# Fitting a minibinder to a clostridial cyclase family protein

How can a helical binder grip a surface made mostly of loops, where aromatic rings and prolines lie among charged side chains and exposed backbone? Covering nonpolar groups is favorable, but polar groups that lose their water need new partners. This site on a cyclase family protein from Clostridia poses that problem to a 77-residue minibinder.

Target sequence: MKYIDLSHHIINNMPVYPGDSQVKLYQDKHLEEDGYTGYKLEIGMHAGTHIDTPMHLLKQETFINEISLDKFVGRGCLLDVRNEKIIKYKAEYADIKENDIVILFTNYSKLYGSQEYYTNHPVISKELGTFLVEKKIKMIGIDMPSPDRYPFEIHKLFFENNILIIENLTNLNKLLEVDNFEIIAFPLKIEAEAALVRVVARIDNCYT

Starting binder: GVSPELMEKIVARYEAKVAANIDDNTYLVGQQLFEEVYQEFNITDEEEQLEVYEVLGPILWAGLEEYKRRKAAREAQ

A model of the two together, with the target as the first chain:
């Protein structure tokens, strides 16, 4: 049994989407002075590796802590989409199955926090988005800040069809030689439209 | 594809919109101005929109950085 961490670090002043609140992480209790160590965190729900829910962009009342846990675990399906600016449907994607968690590897995580990360990332074509909806996947995961741009048609398409979006993944290159893996992405149990999540790929080395 | 002549018009129009909104030019506003340009020039094809976005992206970012700089200066007074 092997785990690959697909999550960015949470650190003070980490990159955030332009216009989002700054992340504050600092030690406010010190072992020598206070008798124990304590840290405080102030963070927006969309900082770092996180899951977005329909409430983010649609008029809905369901908080992320109310979504069934089954939504956050499933068979992973890695699509290698490096060097694509518009990520289109390919015939090899026909093997995607209902309830898969589909992961798009763009390699944009190497640019995490740069201007280029936000302004130049690829987008999912309407054709591929529609195909994934028709397949009834659970979630889509991306190593990008967003699957689209204003007016966020791909976000809305997925959310209207109850597909959740994992944004700001990293280390997806480590999945290129992996035949089978499970995505485990339980978010914080929080009354909000999105939540921080530690995303991992679980690989069972006992399979042939 | 978008002709060079059309692209020059698109760039000029987008630059004017950024300038007119410089003190309100958040990242979201900068992206909304892209949508206005697509509509004004009837750019509906995904690949053509990407061609335009690649040209306008640096302009969007420069506008955002100037907005941030101006906002910081105003708040320091």
């Amino acid at each position: 049994m092997k785990y690959i961490d697909l999550s960015h670090h949470i650190i003070n002043n980490m990159p955030v989407y332009p216009g989002d609140s700054q992340v504050k992480l600092y030690q406010d209790k010190h072992l020598e002075e206070d008798g124990y160590t304590g840290y405080k965190l102030e963070i927006g729900m969309h900082a770092g590796t996180h899951i977005d829910t329909p409430m983010h962009l649609l008029k809905q009342e369901t908080f992320i802590n109310e979504i069934s846990l089954d939504k956050f675990v499933g068979r992973g399906c890695l699509l290698d989409v490096r060097n694509e600016k518009i990520i289109k449907y390919k015939a090899e994607y026909a093997d995607i199955k209902e309830n898969d968690i589909v992961i798009l590897f763009t390699n944009y995580s190497k640019l995490y926090g740069s201007q280029e990360y936000y302004t130049n990332h690829p987008v999912i074509s309407k054709e591929l988005g529609t195909f994934l909806v028709e397949k009834k996947i659970k979630m889509i995961g991306i190593d990008m800040p967003s699957p689209d741009r204003y007016p966020f048609e791909i976000h809305k398409l997925f959310f209207e069809n109850n597909i959740l979006i994992i944004e700001n993944l990293t280390n997806l290159n480590k999945l290129l030689e992996v035949d089978n893996f499970e995505i485990i992405a339980f978010p914080l149990k929080i009354e909000a439209e999105a939540a921080l999540v530690r995303v991992v790929a679980r690989i069972d080395n006992c399979y042939t | 594809g978008v002709s060079p002549e059309l692209m020059e018009k698109i760039v000029a129009r987008y630059e004017a919109k950024v300038a007119a909104n410089i003190d309100d030019n958040t990242y979201l506003v900068g992206q909304q101005l892209f949508e206005e340009v697509y509509q004004e020039f009837n750019i509906t094809d995904e690949e053509e929109q990407l061609e335009v976005y690649e040209v306008l992206g640096p302009i969007l970012w420069a506008g955002l950085e100037e907005y941030k700089r101006r906002k910081a200066a105003r708040e320091a007074q």

Nothing here is measured in a lab: all structures and outcomes are computed predictions. Each trial edits the current lead, meaning the best binder so far, and residues belong to the binder unless marked as the target's.

## Trial 1

What does Y53F, in helix 3, do for the starting design? It is predicted to be harmless, but brings no gain. Neither version can be placed reliably on the target, so there are no contacts to compare. The start remains the current lead.

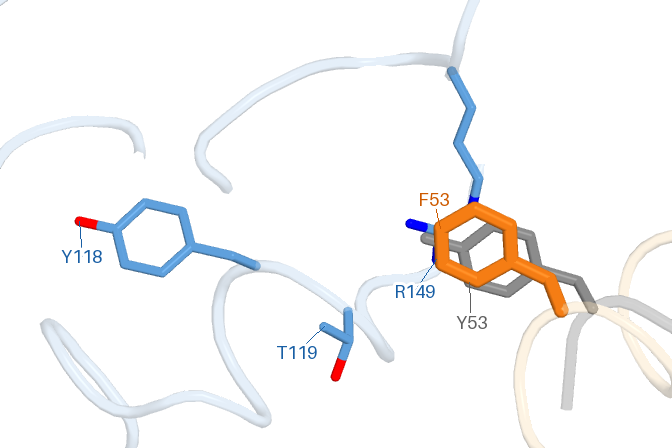
Y53F beside target Y118, T119 and R149, with the old side chain gray, the new one orange and target residues blue. Dashes in these pictures mark polar contacts in a single prediction; the text follows the consensus of the predictions, so the two can differ.

## Trial 2

How do Y27V and E35H, both in helix 2, fare together? They are predicted to improve binding, and both carry forward. The binder now takes a definite position, with V27 against target Y17 and P18, and H35 against target Y150 and P151. Either edit, or both, could be responsible.

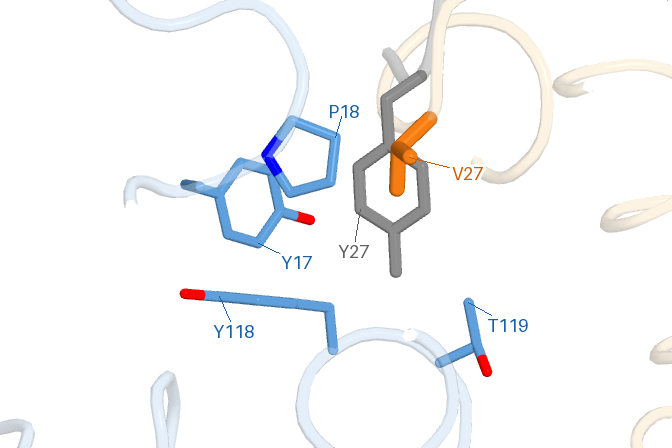
Y27V beside target Y17, P18, Y118 and T119.

## Trial 3

What follows from H35M with Y53D? The design ranks far worse and loses its defined placement. In the current lead, H35 meets target Y150 and P151, while Y53 rests on target T119 and R149, hydrogen-bonding to R149 and the T119 backbone. Two contacting rings go at once, so neither edit can be blamed alone.

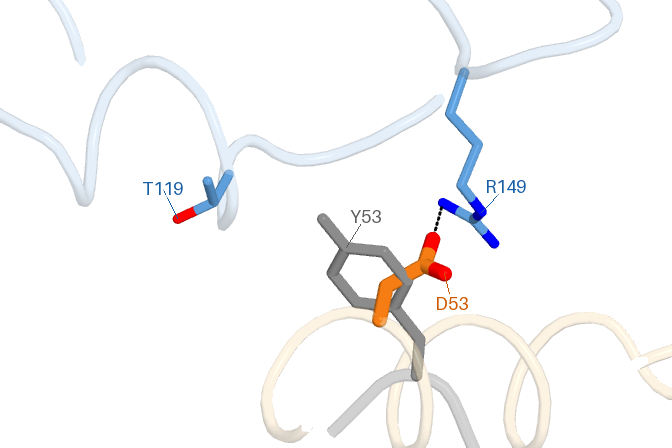
Y53D beside target T119 and R149.

## Trial 4

Does V27F change the outlook? It is predicted to be helpful and joins the current lead. Phenylalanine keeps valine's contacts with target Y17 and P18 and also reaches target Y118 and T119. The larger side chain probably covers this patch more completely.

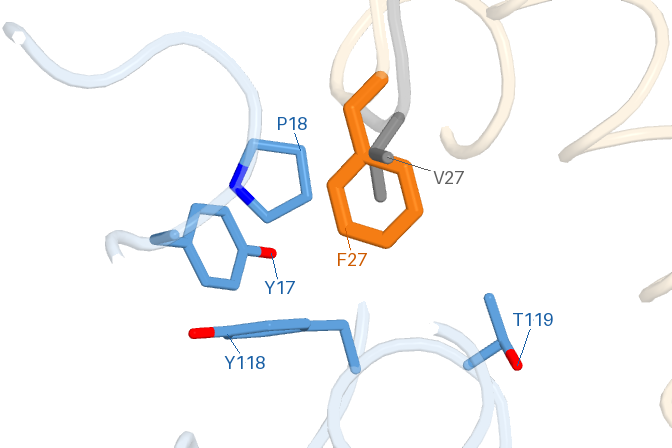
V27F beside target Y17, P18, Y118 and T119.

## Trial 5

What happens when Y53E puts an acid near a target arginine? The variant is expected to be a weaker binder. E53 forms a salt bridge with target R149 but gives up tyrosine's packing and backbone hydrogen bond at target T119. Q31 and E46 also lose hydrogen bonds to the target's backbone. The charge pair apparently cannot repay these losses.

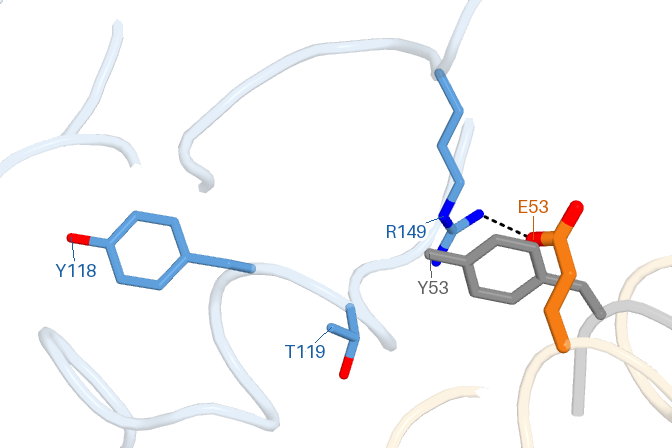
Y53E beside target Y118, T119 and R149.

## Trial 6

How does the binder respond to F27I with Y53L? It is predicted to bind far worse, and no reliable arrangement of the complex emerges. Both replacements are hydrophobic, but branched chains may not reproduce the fit of F27 around target Y17 and P18, or of Y53 on target T119 and R149.

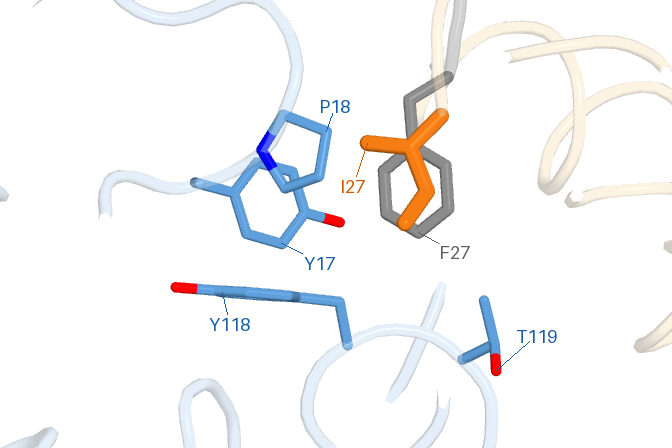
F27I beside target Y17, P18, Y118 and T119.

## Trial 7

What comes of pairing F27L with E46V, in helix 3? The pair is predicted to impair binding. L27 keeps most of phenylalanine's neighbors but misses target T119. V46 touches target I86, whereas glutamate lies against target S125 and hydrogen-bonds to the target K126 backbone. Shorter reach at either position could explain the decline.

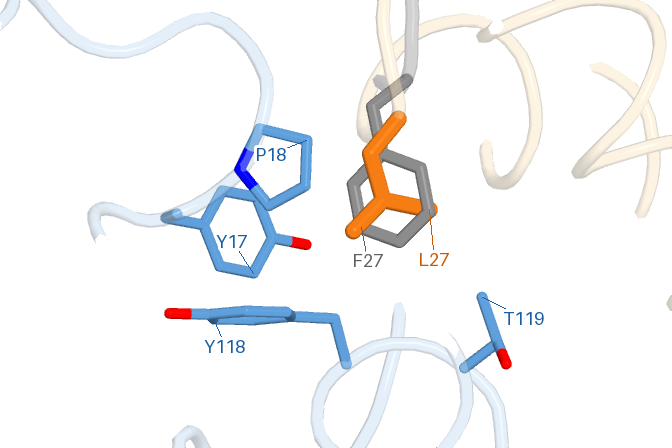
F27L beside target Y17, P18, Y118 and T119.

## Trial 8

Where does L50Y, in helix 3, leave the design? It ranks about the same, so the current lead keeps leucine. Tyrosine retains the packing on target K85 and I86 and adds hydrogen bonds to the backbone of target N120 and H121. Extra contacts alone do not guarantee a better prediction.

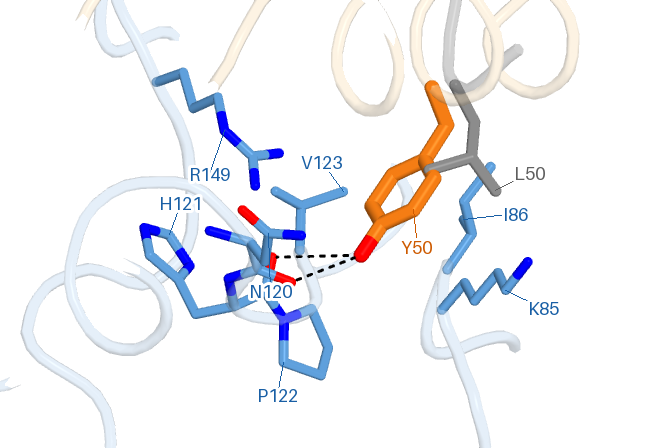
L50Y beside target K85, I86, N120, H121 and V123.

## Trial 9

What if L50Y comes with F34V, in helix 2? This design is predicted to bind far better and becomes the current lead. Y50 lies against target K85, I86 and now V123, and bonds to the target N120 backbone, while Y53 loses its hydrogen bond to target R149.

Comparison with trial 8 shows that F34V matters when Y50 is present. Contacts do not explain why, since neither F34 nor V34 consistently touches the target. The smaller residue may change how the binder's helices settle together.

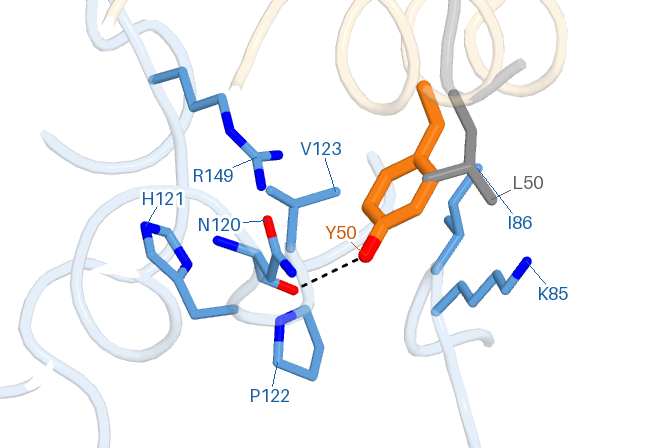
L50Y, made alongside F34V, beside target K85, I86, N120 and V123.

## Trial 10

What is the effect of E46S? It is predicted to be harmful. Glutamate extends along target S125 and K126 and hydrogen-bonds to the latter's backbone, whereas serine only grazes target I86. Serine can form hydrogen bonds too, but seems too short to make this one.

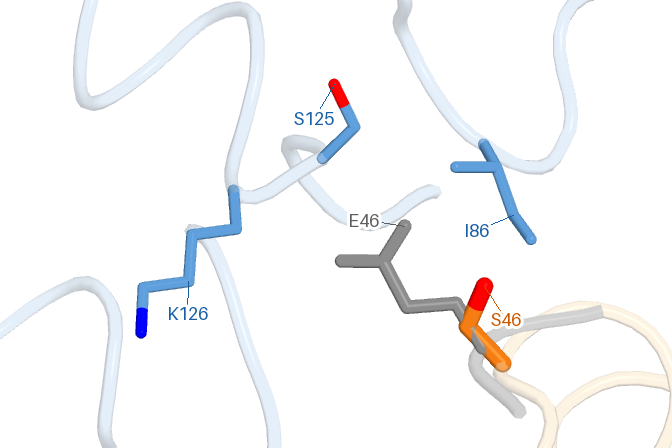
E46S beside target I86, S125 and K126.

## Trial 11

How does Y53F fare in the current lead? This time it is predicted to improve binding, and it is kept. Both rings rest on target T119 and R149, so the contacts offer no direct explanation. Y53 no longer hydrogen-bonds to the target here, and removing its hydroxyl may avoid burying an unpaired polar group. Set against trial 1, this shows how an edit's effect depends on its background.

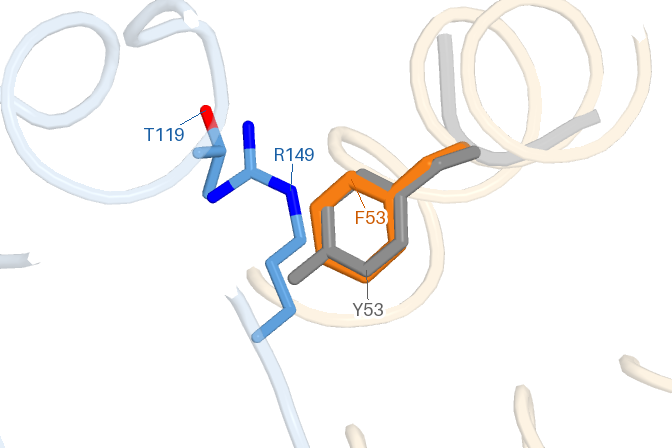
Y53F beside target T119 and R149.

## Trial 12

What does F27L do on its own? The variant is expected to be a far weaker binder. Leucine holds on to target Y17 and P18 but loses target Y118. Elsewhere, W61 leaves target P18, and Y50 loses its bond to the target H121 backbone. The phenyl ring may therefore help seat the wider interface.

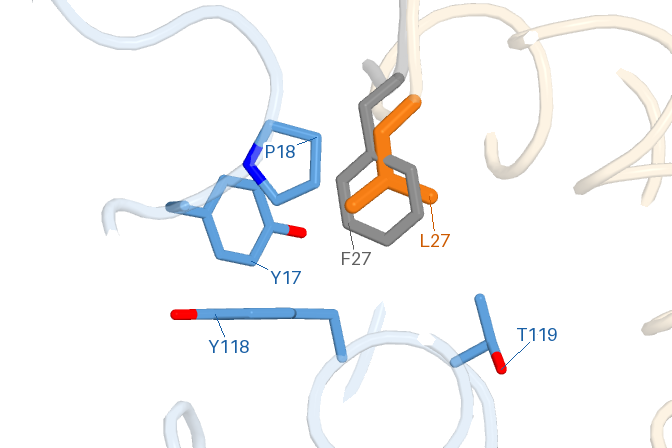
F27L beside target Y17, P18, Y118 and T119.

## Trial 13

How does Q31I, in helix 2, compare with the current lead? It ranks far worse. Isoleucine still touches target Y150, but cannot replace glutamine's hydrogen bonds to target Y17 and the target Y150 backbone. Despite its aromatic surroundings, this position appears to need a polar side chain.

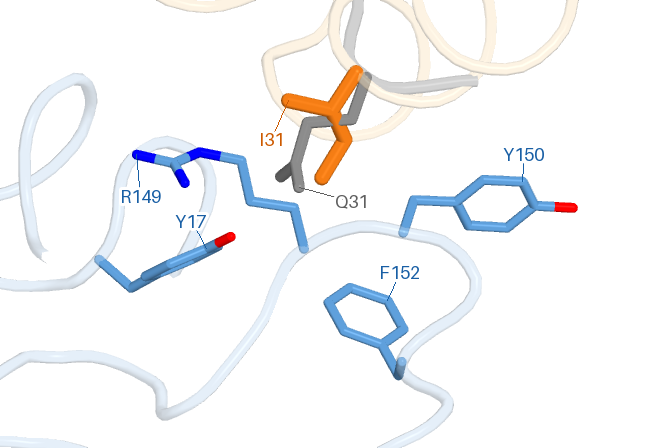
Q31I beside target Y17, R149, Y150 and F152.

## Trial 14

What happens with the neighboring edits E46L and E47N? Together they are predicted to be harmful. L46 nestles against target I86, V123 and S125 but forfeits the backbone bond to target K126. N47 loses glutamate's salt bridge with target K88 and only brushes that residue and target I86. The added nonpolar contact seems insufficient compensation, though each edit's share is unknown.

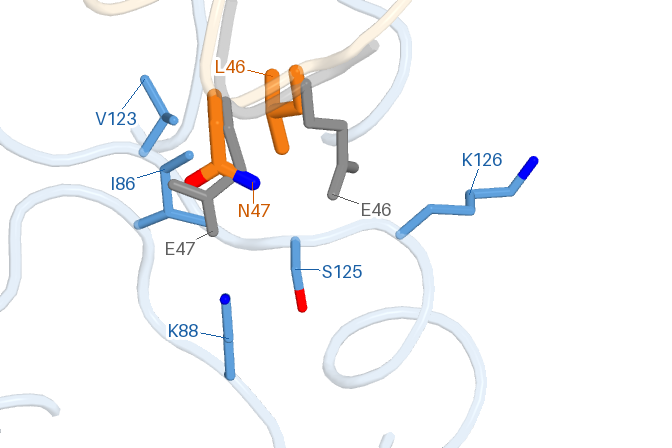
E46L and E47N beside target I86, K88, V123, S125 and K126.

## Trial 15

And E46D combined with Y50L? The design is predicted to bind worse. Aspartate preserves the charge but falls short of target S125 and K126. Leucine keeps target K85 and I86, losing target V123 and the backbone bonds to target N120 and H121. Either shortening could account for the result.

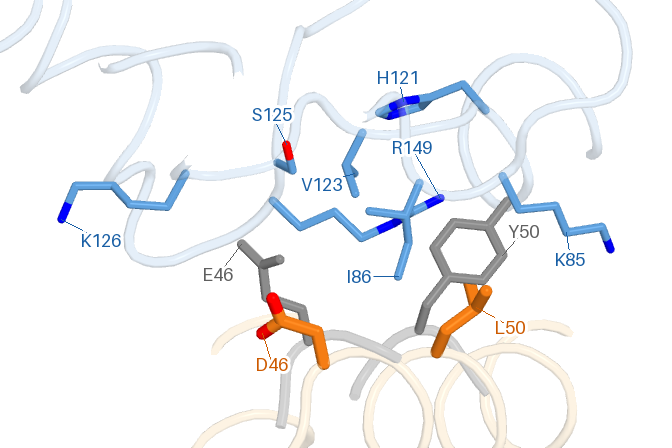
Y50L and E46D beside target K85, I86, H121, V123, S125 and K126.

## Trial 16

What does exchanging rings through Y50H do? It is predicted to impair binding. Like leucine, histidine contacts target K85 and I86 but misses target V123 and both backbone bonds. Tyrosine's reach seems to count in this background, although it brings no clear benefit in trial 8.

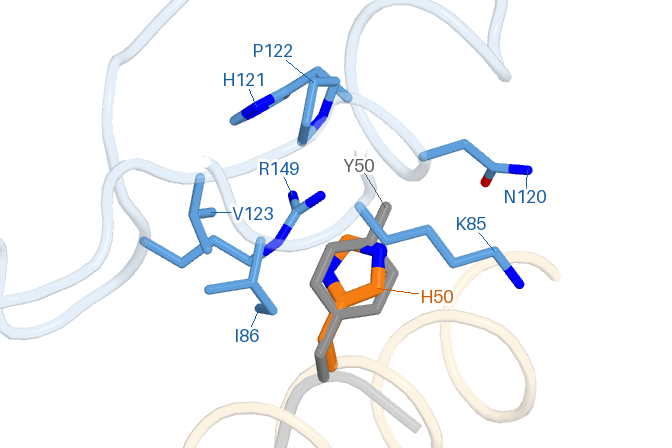
Y50H beside target K85, I86, N120, H121 and V123.

## Trial 17

How do Q32M in helix 2 and W61Y in helix 3 perform? The pair ranks worse. M32 meets target Y150, as glutamine does. Y61 retains target P18, Q115 and T119, but lacks tryptophan's contact with target Y118 and hydrogen bond to target Q115. Those losses suggest W61Y as the cause, but no variant isolates it.

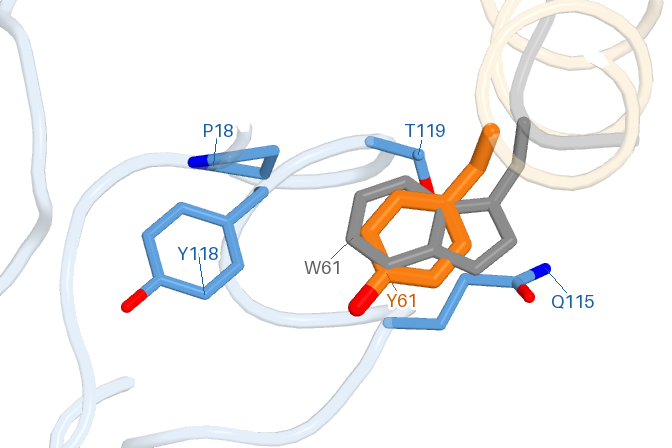
W61Y beside target P18, Q115, Y118 and T119.

## Trial 18

What results from F53D? The variant is expected to be a weaker binder. Aspartate gains a salt bridge with target R149 and loses target T119, while Q31, Y50 and W61 each give up hydrogen bonding at one of their contacts. As in trial 5, a ring spanning both target residues seems preferable to an acid paired with the arginine.

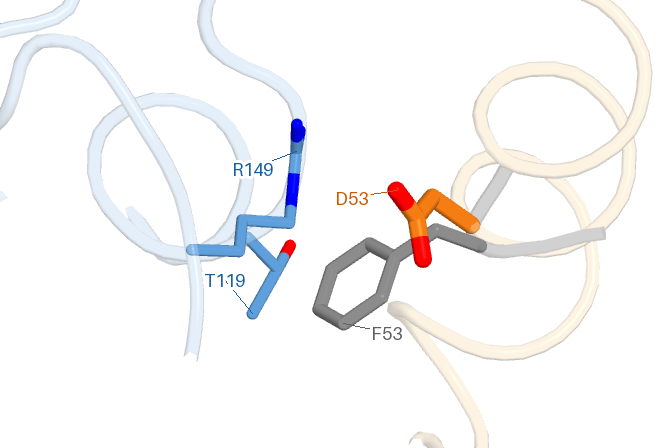
F53D beside target T119 and R149.

## What this target wants from a binder

The best design overall comes from trial 11. It carries Y27F, F34V, E35H, L50Y and Y53F, has a confidently modelled interface, and is predicted to bind far better than the start.

Final binder: GVSPELMEKIVARYEAKVAANIDDNTFLVGQQLVHEVYQEFNITDEEEQYEVFEVLGPILWAGLEEYKRRKAAREAQ

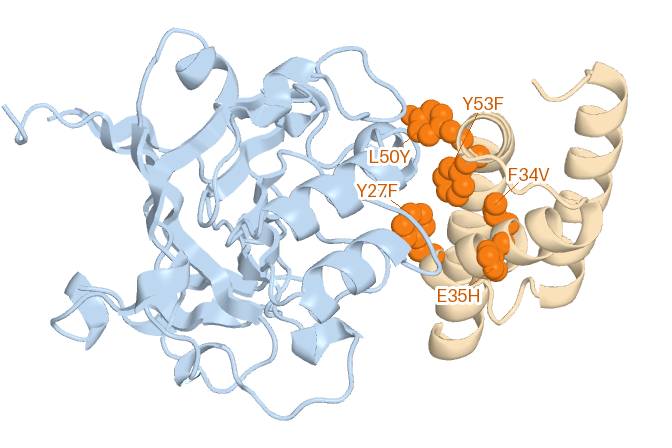
The whole complex, with the target pale blue, the binder pale orange and side chains that differ from the start as orange spheres.

On helix 2, the predictions favor phenylalanine at 27 against target Y17, P18 and Y118, and a hydrogen-bonding glutamine at 31. They also favor valine over phenylalanine at 34 when Y50 is present. L28, Q32 and H35 cover the target loop from Y150 to F152, though their individual contributions are untested.

On helix 3, they favor side chains that reach the target's loop backbone, glutamate at 46 and tyrosine at 50, plus phenylalanine at 53 across target T119 and R149. In the modelled complex, W61 spans target P18, Q115, Y118 and T119, while E47 and E54 form salt bridges with target K88 and K85, respectively.

The predictions argue against smaller aliphatic residues at 27, a nonpolar replacement at 31, shorter side chains at 46 or 50, and an acid at 53, even one that gains a salt bridge.